# Antibody substitutions at the surface of a Butyricimonas metallohydrolase

The target is a D-Ala-D-Ala carboxypeptidase family metallohydrolase from Butyricimonas.

Target sequence: MRLSNNFKLEEFERSNTAGQLGIDNTAPREAIDNLSRLCTLLLQPLRDYYKTKIFINSGYRSPDLNTRIGGTPNSQHLRGQAADIRFTGMDTLPDVLKKYGVSFDQLIIYPTFVHLSYVSVKENRKQIIYK

Starting Fv, numbered sequentially along each chain: VH: QVQLQQSGPELVKPGASVKISCKASGYTFTGYYMSWVKQRPGEGPEWIGRIYPSLGVTSSTGKFKDKATLTADKSSNTAYIHLSSLTSEDSAVYFCARIEQPRGLDYWGQGTTLTVSS VL: DIQMTQSPASLSASVGEAVTITCRLSENVDYRLAWYQQKQGKSPQLLVYRASTLAEGVPSRFSGSGSGTQFSLKINSLQPEDFGTYYCQHYKNGPYTFGGGTKLEIK

A model of the two together, with the target as the first chain:
């Protein structure tokens, strides 16, 4: 199922851990709607800006999967509002988001990937956290 | 309340260029794509392309790639379409329309009539 | 591009009648299909999104249905203000495309 020009639903549902543990990580309709917003209003514009592939390390997490990997009970991955991504040039992402006034909820910087989330234009916090 | 106010009608000669504006109010301009739609008399709407105003990234239908250039000015909350090398085939009403992913094209400008005549 | 075939191209009906307009697509768009009403000389207005959800303020005599490649707009108990042209449009991914339209005239 295609969510935007460069992103398919399957990329966000894919989990090696879920496969190894026999966990169904199929996104429900509400999560698909949220992923569609995340893709169309944030990931796709960023992909077009950087002109490089954005790899999805983790997207939707079912409640079972989230529990088994030690995720928080309120994780945005549970609702399809977030993705852990990597791409060439992602170290510049905090500056790009600030400079251009891009609407996003959270950007969390990890050593090898970033967590990026989207809720809505009104609810997005534009929060940047370094880990 | 969301409003999209377009510039007035244009009468131009073949070979000229024109720039049509769409001023947005009542919402966060940089939070949504803005699209442009062409409609010739007696015909259905034809989607031209879209712009993401914060990053300035665009995509358009291949037919319009060399005809239309989409830009946005974040400081004035205004999107623009620039049409070049005009012919009579470009005579149409041009609409801007906001893209809201769950709702499609949820708010439309009033339209701008372009007449290309010798 | 996703090709869209809208039928009928024109339709004449009396106040109080029900009409159905159909839209067929060359590709599956799931539920990402909208219907618009356009009055002569005006911009299109959103009636239905996600195939079956009425836009705010749209009367309940309008209903959308379908999924995938085939969709319908039904208008029950036509009113004089319902005349105009109706368009379907997909918004799955770019480029978005519109149907050719259905002109509805009230007898």
């Amino acid at each position: 199922m295609r969510l935007s020009n460069n992103f398919k639903l399957e990329e966000f549902e894919r989990s090696n851990t879920a496969g190894q543990l026999g966990i169904d990580n199929t996104a429900p309709r509400e999560a698909i709607d949220n992923l569609s917003r995340l893709c169309t209003l944030l990931l796709q514009p960023l992909r077009d800006y950087y002109k490089t592939k954005i790899f999805i390390n983790s997207g939707y997490r079912s409640p079972d999967l989230n529990t088994r990997i030690g995720g928080t009970p309120n994780s945005q991955h549970l609702r399809g509002q977030a993705a852990d991504i990597r791409f060439t040039g992602m170290d510049t992402l905090p500056d790009v988001l600030k400079k251009y006034g891009v609407s996003f909820d959270q950007l969390i910087i990890y050593p090898t990937f970033v967590h990026l989330s989207y809720v809505s234009v009104k609810e997005n916090r534009k929060q940047i956290i370094y880990k | 309340q969301v409003q999209l106010q377009q510039s007035g009608p244009e009468l131009v000669k073949p070979g000229a260029s024109v720039k049509i504006s769409c001023k947005a109010s009542g919402y966060t301009f940089t939070g949504y794509y803005m699209s442009w739609v062409k409609q010739r008399p007696g015909e259905g709407p034809e989607w031209i392309g879209r712009i993401y105003p914060s990053l300035g990234v665009t995509s358009s239908t291949g037919k319009f790639k060399d005809k239309a250039t989409l830009t946005a000015d974040k400081s004035s909350n205004t999107a623009y379409i620039h049409l070049s090398s005009l012919t009579s085939e470009d005579s149409a009403v041009y609409f801007c329309a906001r893209i809201e992913q769950p709702r499609g094209l949820d708010y439309w400008g009033q339209g701008t009539t372009l007449t290309v005549s010798s | 591009d996703i090709q869209m075939t809208q039928s009928p191209a024109s339709l004449s009906a009396s106040v109080g009648e029900a009409v159905t307009i159909t839209c067929r697509l060359s590709e599956n768009v799931d539920y990402r299909l909208a219907w618009y009403q356009q009055k002569q000389g005006k911009s299109p207005q959103l009636l239905v999104y996600r195939a079956s959800t009425l836009a705010e303020g749209v009367p309940s005599r309008f209903s959308g249905s379908g999924s995938g490649t085939q969709f319908s707009l039904k208008i029950n108990s036509l009113q004089p203000e319902d005349f105009g042209t109706y368009y379907c449009q997909h918004y799955k991914n770019g480029p978005y495309t519109f149907g050719g339209g259905t002109k509805l005239e009230i007898k």

All structures and binding effects described here are computed predictions, not measurements.

## Heavy CDR-H1 and target T40

Heavy Y33 lies against target T40 and P45 and hydrogen-bonds to the T40 backbone. What does Y33S do?

It is predicted to weaken binding greatly. Serine makes no lasting contact, and heavy Y52 loses its packing against target L41. The small side chain probably leaves a gap.

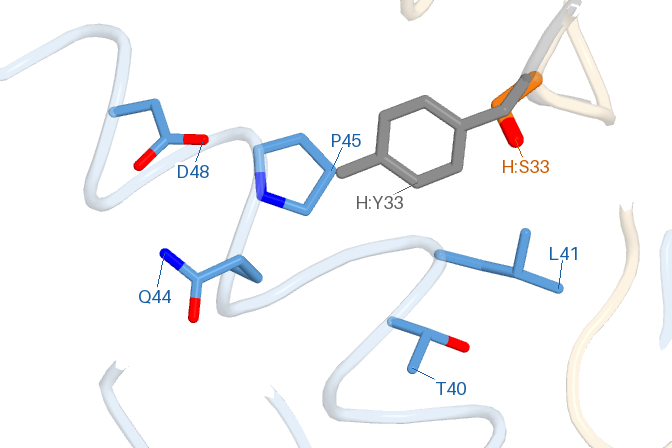
Heavy Y33S near target T40, L41 and P45, with the old side chain gray, the new one orange and target residues blue. Throughout, dashed lines are the polar contacts of just the one model drawn; only those that persist from model to model count as bonds in the text.

## Light CDR-L3 and the target's N-terminal loop

Light G94 hydrogen-bonds to target N5 through its backbone. How does G94V fare?

The substitution is predicted to be tolerated. Valine keeps the bond and leans on N5, which apparently adds little. Like every variant that brings no gain, it is set aside.

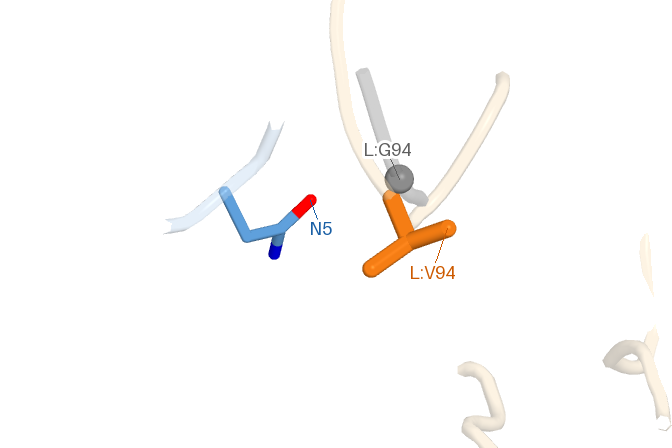
Light G94V beside target N5.

Light N93 rests against target R2. What follows from N93S?

The modelled interaction is essentially unchanged. Serine still reaches R2, so that contact seems not to need the amide.

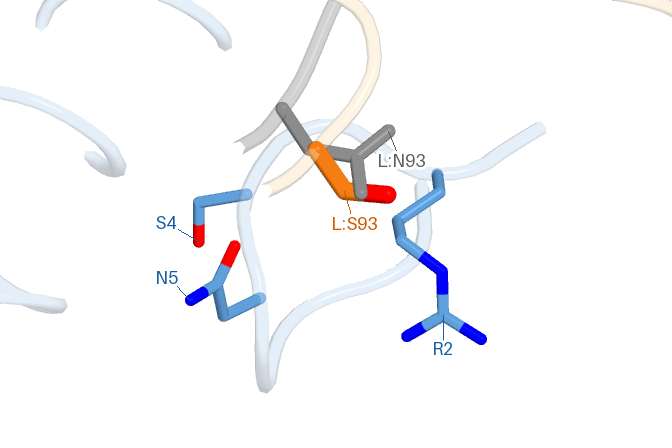
Light N93S with target R2, S4 and N5.

What if that same asparagine beside target R2 becomes aromatic, in light N93Y?

This is predicted to strengthen binding, and the variant becomes the working design. Tyrosine spans target R2, S4 and N5. Elsewhere, heavy R50 gains a hydrogen bond to target N5, and light Y31 meets target D33. The broad ring probably covers more of the loop than asparagine or serine can.

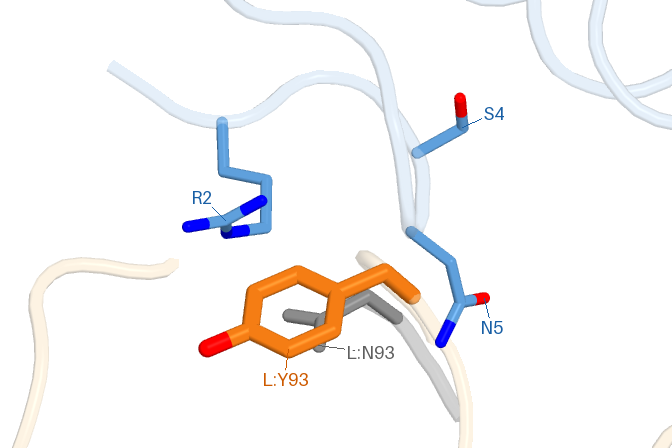
Light N93Y with target R2, S4 and N5.

## Heavy CDR-H3 and the surrounding loops

Heavy Q101 touches target T40, while light Y93 covers target R2, S4 and N5. What comes of heavy Q101E together with light Y93N?

Predicted binding holds level, so the working design keeps both existing residues. Glutamate still touches T40. Asparagine reaches R2 and S4 but not N5, and the heavy R50 bond to N5 disappears. Glutamate might offset the loss of tyrosine, but it is not tested alone.

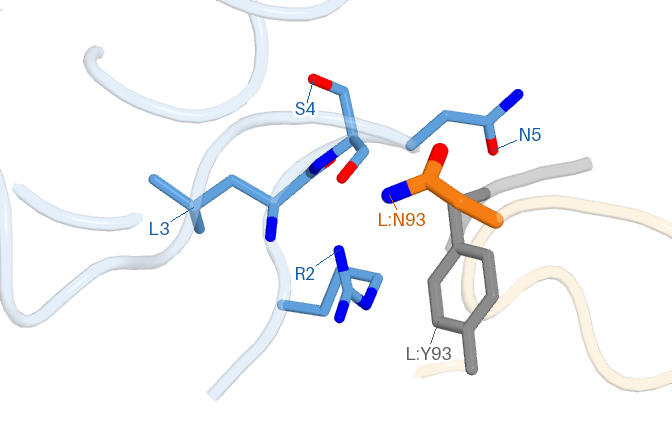
Light Y93N along target R2 to N5.

Heavy S54 only grazes target Y100, G101 and V102, and heavy Q101 sits against target T40. How does S54A/Q101D compare?

The modelled interaction gets stronger, and both substitutions are carried forward. Alanine settles against V102, and aspartate hydrogen-bonds to target S36. The gain comes despite lost contacts from heavy R50, light Y31 and light R32 to target N5, D33 and R2, respectively. A methyl group plausibly suits the nonpolar valine, and a carboxylate the serine hydroxyl, but neither can be credited from this pair.

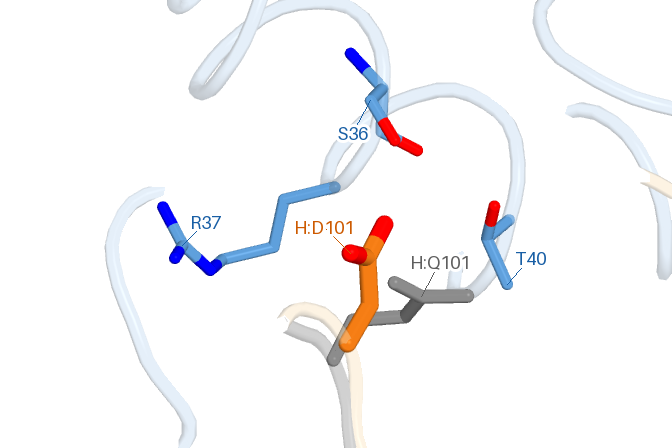
Heavy Q101D near target S36, R37 and T40.

With heavy D101 now bonded to target S36, what does the charge reversal D101K do?

It is predicted to be severely damaging. Lysine lies against target T40 and makes no bond to S36. Heavy Y33 loses its bond to the T40 backbone, although heavy R50 regains its bond to target N5. A long, positive side chain may be a poor match so near target R37.

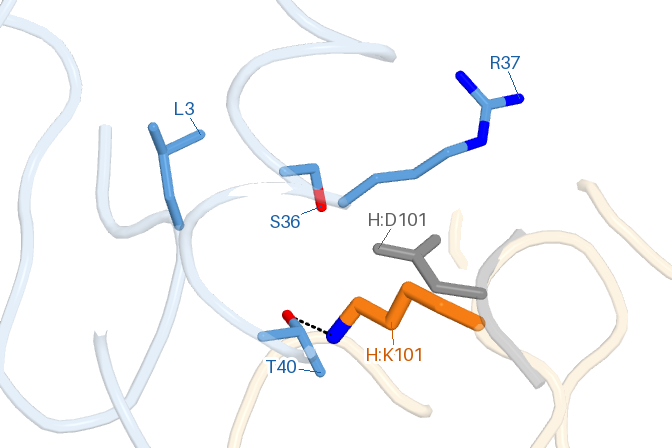
Heavy D101K near target S36, R37 and T40.

## Light CDR-L2 and target D33

Light R50 forms a salt bridge with target D33 but also sits near the positive target R29. What is the effect of R50E?

Predicted binding hardly moves. Glutamate gives up the bridge and faces the like charge of D33. Heavy Y33 gains contact with target L41, while light K92 leaves target R2. Arginine's attraction and repulsion may have roughly cancelled, leaving little to lose.

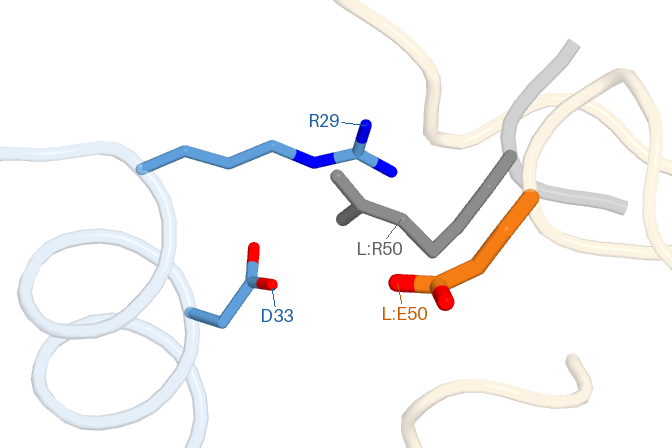
Light R50E with target R29 and D33.

## The heavy loops along target R37 to Y49

Heavy Y33 still contacts target T40 and P45 and bonds to the T40 backbone. How does Y33R fare?

It is predicted to be tolerated, although arginine merely brushes T40 and light K92 loses touch with target R2. The contacts do not explain why this does so much better than serine; bulk may matter more than any particular bond.

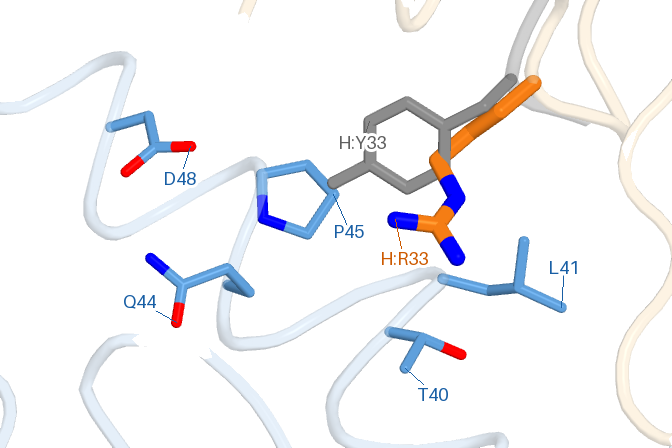
Heavy Y33R near target T40, L41 and P45.

Heavy P102 makes only glancing contact with target R37. What happens with P102S?

The substitution is predicted to be advantageous and joins the working design. Serine itself has no stable target contact. Heavy Y33 now meets target L41, and light D30 forms a salt bridge with target R29, while heavy D101 loses its bond to target S36. The benefit seems indirect: removing proline's backbone constraint may let the interface resettle.

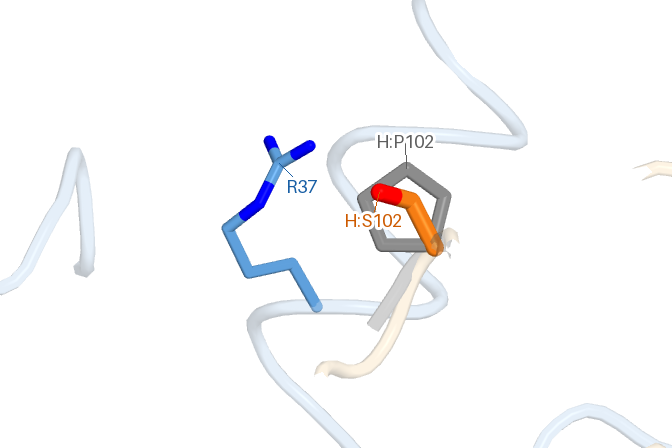
Heavy P102S beside target R37.

Heavy Y52 lies over target L41 and P45 and bonds to the L41 backbone, while the light G94 backbone bonds to target N5. What do heavy Y52V and light G94D do together?

The modelled interaction gets much weaker. Valine retains only P45, and aspartate scarcely reaches target R2 and N5. Heavy R50 gains a salt bridge with target D48, but heavy L55, heavy K74 and light D30 lose contacts with target L46, Y100 and R29, respectively. Each substitution removes a hydrogen bond, so either could be responsible.

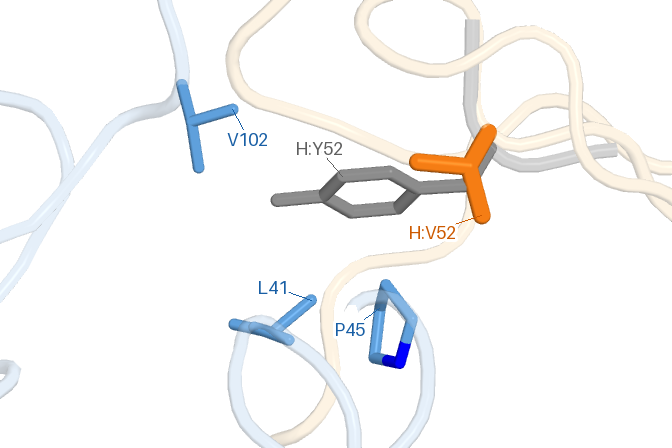
Heavy Y52V near target L41, P45 and V102.

Heavy Y33 now touches target T40 and L41, keeping its bond to the T40 backbone. What does Y33H change?

Binding is predicted to stay about the same. Histidine touches T40 without the hydrogen bond. Taken with serine and arginine, this suggests that the position needs a sizeable side chain and can spare the bond.

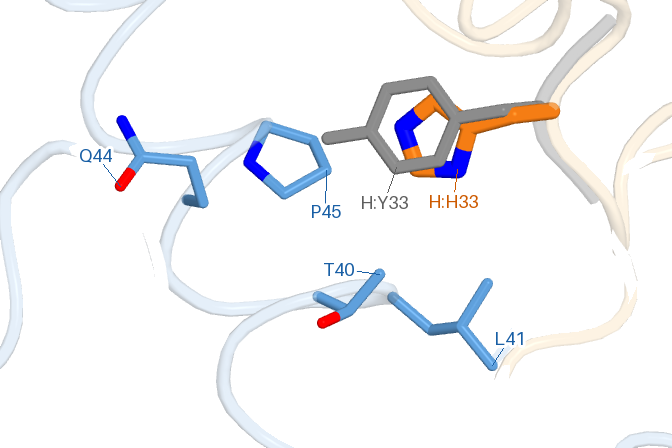
Heavy Y33H near target T40, L41 and P45.

Heavy V57 nestles among target P45, D48 and Y49. How does V57N compare?

It is predicted to weaken binding. Asparagine bonds to the P45 backbone and still touches D48, but loses the packing against P45 and Y49. The new bond apparently does not repay the lost nonpolar contact with those rings.

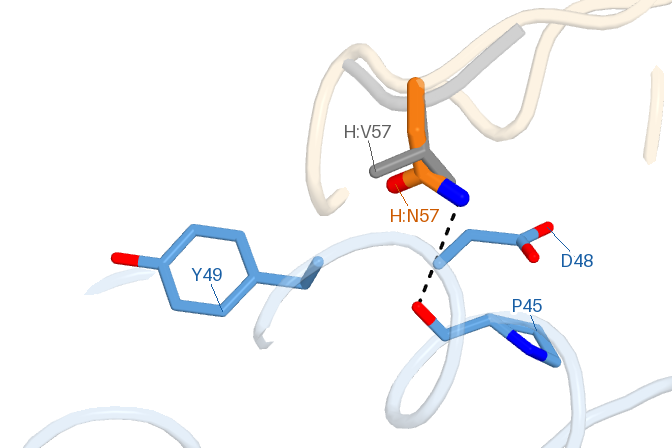
Heavy V57N with target P45, D48 and Y49.

Heavy D101 now rests against target L41, and light G94 keeps its backbone bond to target N5. What results from heavy D101L with light G94R?

Predicted binding weakens sharply. Leucine shifts to target R37 and T40, arginine adds packing and a hydrogen bond at N5, and light D30 loses its salt bridge with target R29. Added contacts thus do not guarantee a gain. Losing aspartate may be the cost, as with heavy D101K, but the arginine cannot be ruled out.

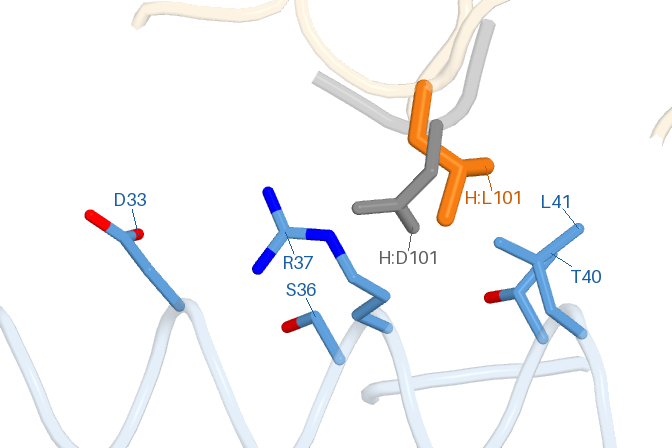
Heavy D101L near target R37, T40 and L41.

Heavy V57 contacts target P45, D48 and Y49, and light R32 hydrogen-bonds to target S36. What about heavy V57K with light R32K?

The pair is predicted to be highly damaging. Light K32 preserves the S36 bond. Heavy K57 keeps D48 and Y49 but loses P45 and approaches the positive target K51. Lost packing and repulsion make the heavy substitution the likelier cause, though it is not isolated.

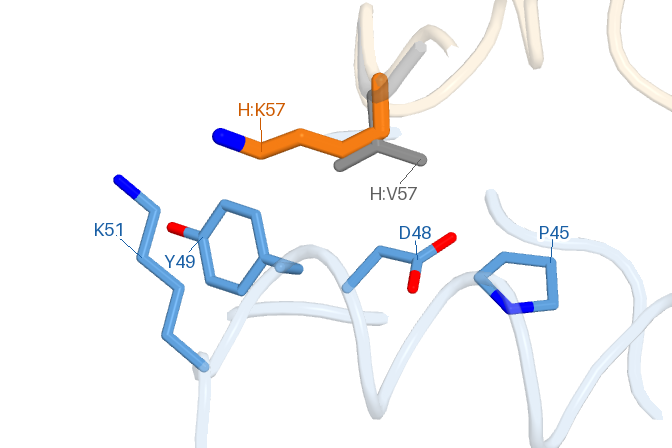
Heavy V57K with target P45, D48, Y49 and K51.

Heavy A54 touches target V102, while heavy V57 remains among target P45, D48 and Y49. What does A54S/V57S do?

The modelled interaction gets weaker. Heavy S54 still meets V102, but heavy S57 holds only D48. The lost packing echoes V57N and points toward position 57, although A54S may contribute.

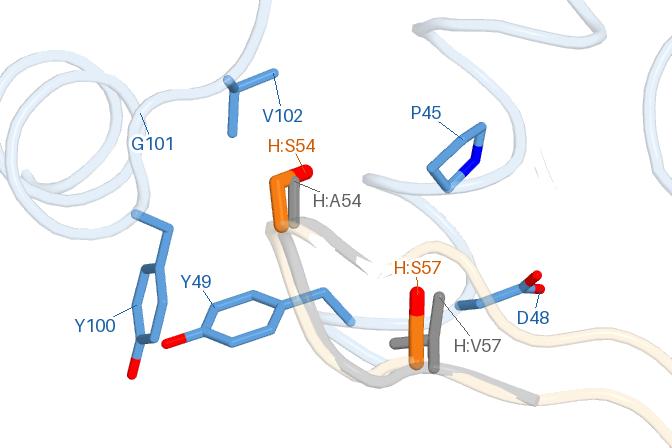
Heavy A54S/V57S near target P45, D48, Y49 and V102.

## The whole interface

The best design carries heavy S54A/Q101D/P102S and light N93Y, and is predicted to bind far more strongly than the starting Fv.

Final sequence: VH: QVQLQQSGPELVKPGASVKISCKASGYTFTGYYMSWVKQRPGEGPEWIGRIYPALGVTSSTGKFKDKATLTADKSSNTAYIHLSSLTSEDSAVYFCARIEDSRGLDYWGQGTTLTVSS VL: DIQMTQSPASLSASVGEAVTITCRLSENVDYRLAWYQQKQGKSPQLLVYRASTLAEGVPSRFSGSGSGTQFSLKINSLQPEDFGTYYCQHYKYGPYTFGGGTKLEIK

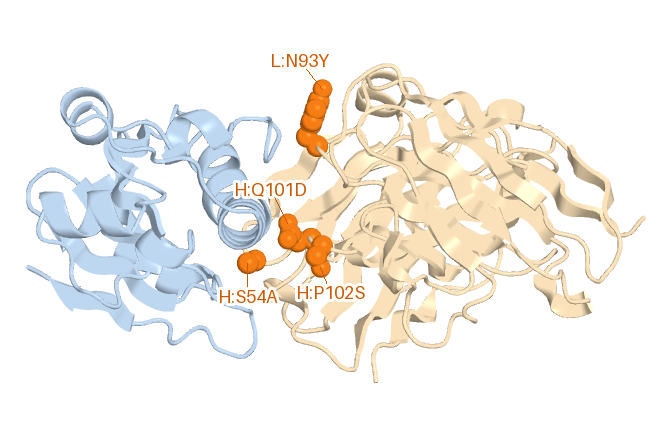
The final complex, with the target pale blue, the binder pale orange and side chains that differ from the start as orange spheres.

The predictions favor nonpolar and aromatic cover over target L41, P45, Y49 and V102, supplied by heavy Y52, A54, L55 and V57. The evidence is clearest for V57, since every variant with a polar or charged replacement fares worse. Y52 and A54 change only in pairs, and L55 is never varied. Beside target T40, heavy 33 appears to need bulk: tyrosine, histidine or arginine serves, while serine is best avoided.

In CDR-H3, the models favor serine over proline at heavy 102 and aspartate at heavy 101, where they disfavor lysine and possibly leucine. At the target's N-terminal loop, they favor tyrosine at light 93. Glycine or valine suffices at light 94, whereas charged residues there appear only in pairs predicted to be damaging. The salt bridge from light R50 to target D33 seems dispensable. Overall, the predictions favor keeping well-fitted packing over trading it for an extra polar bond.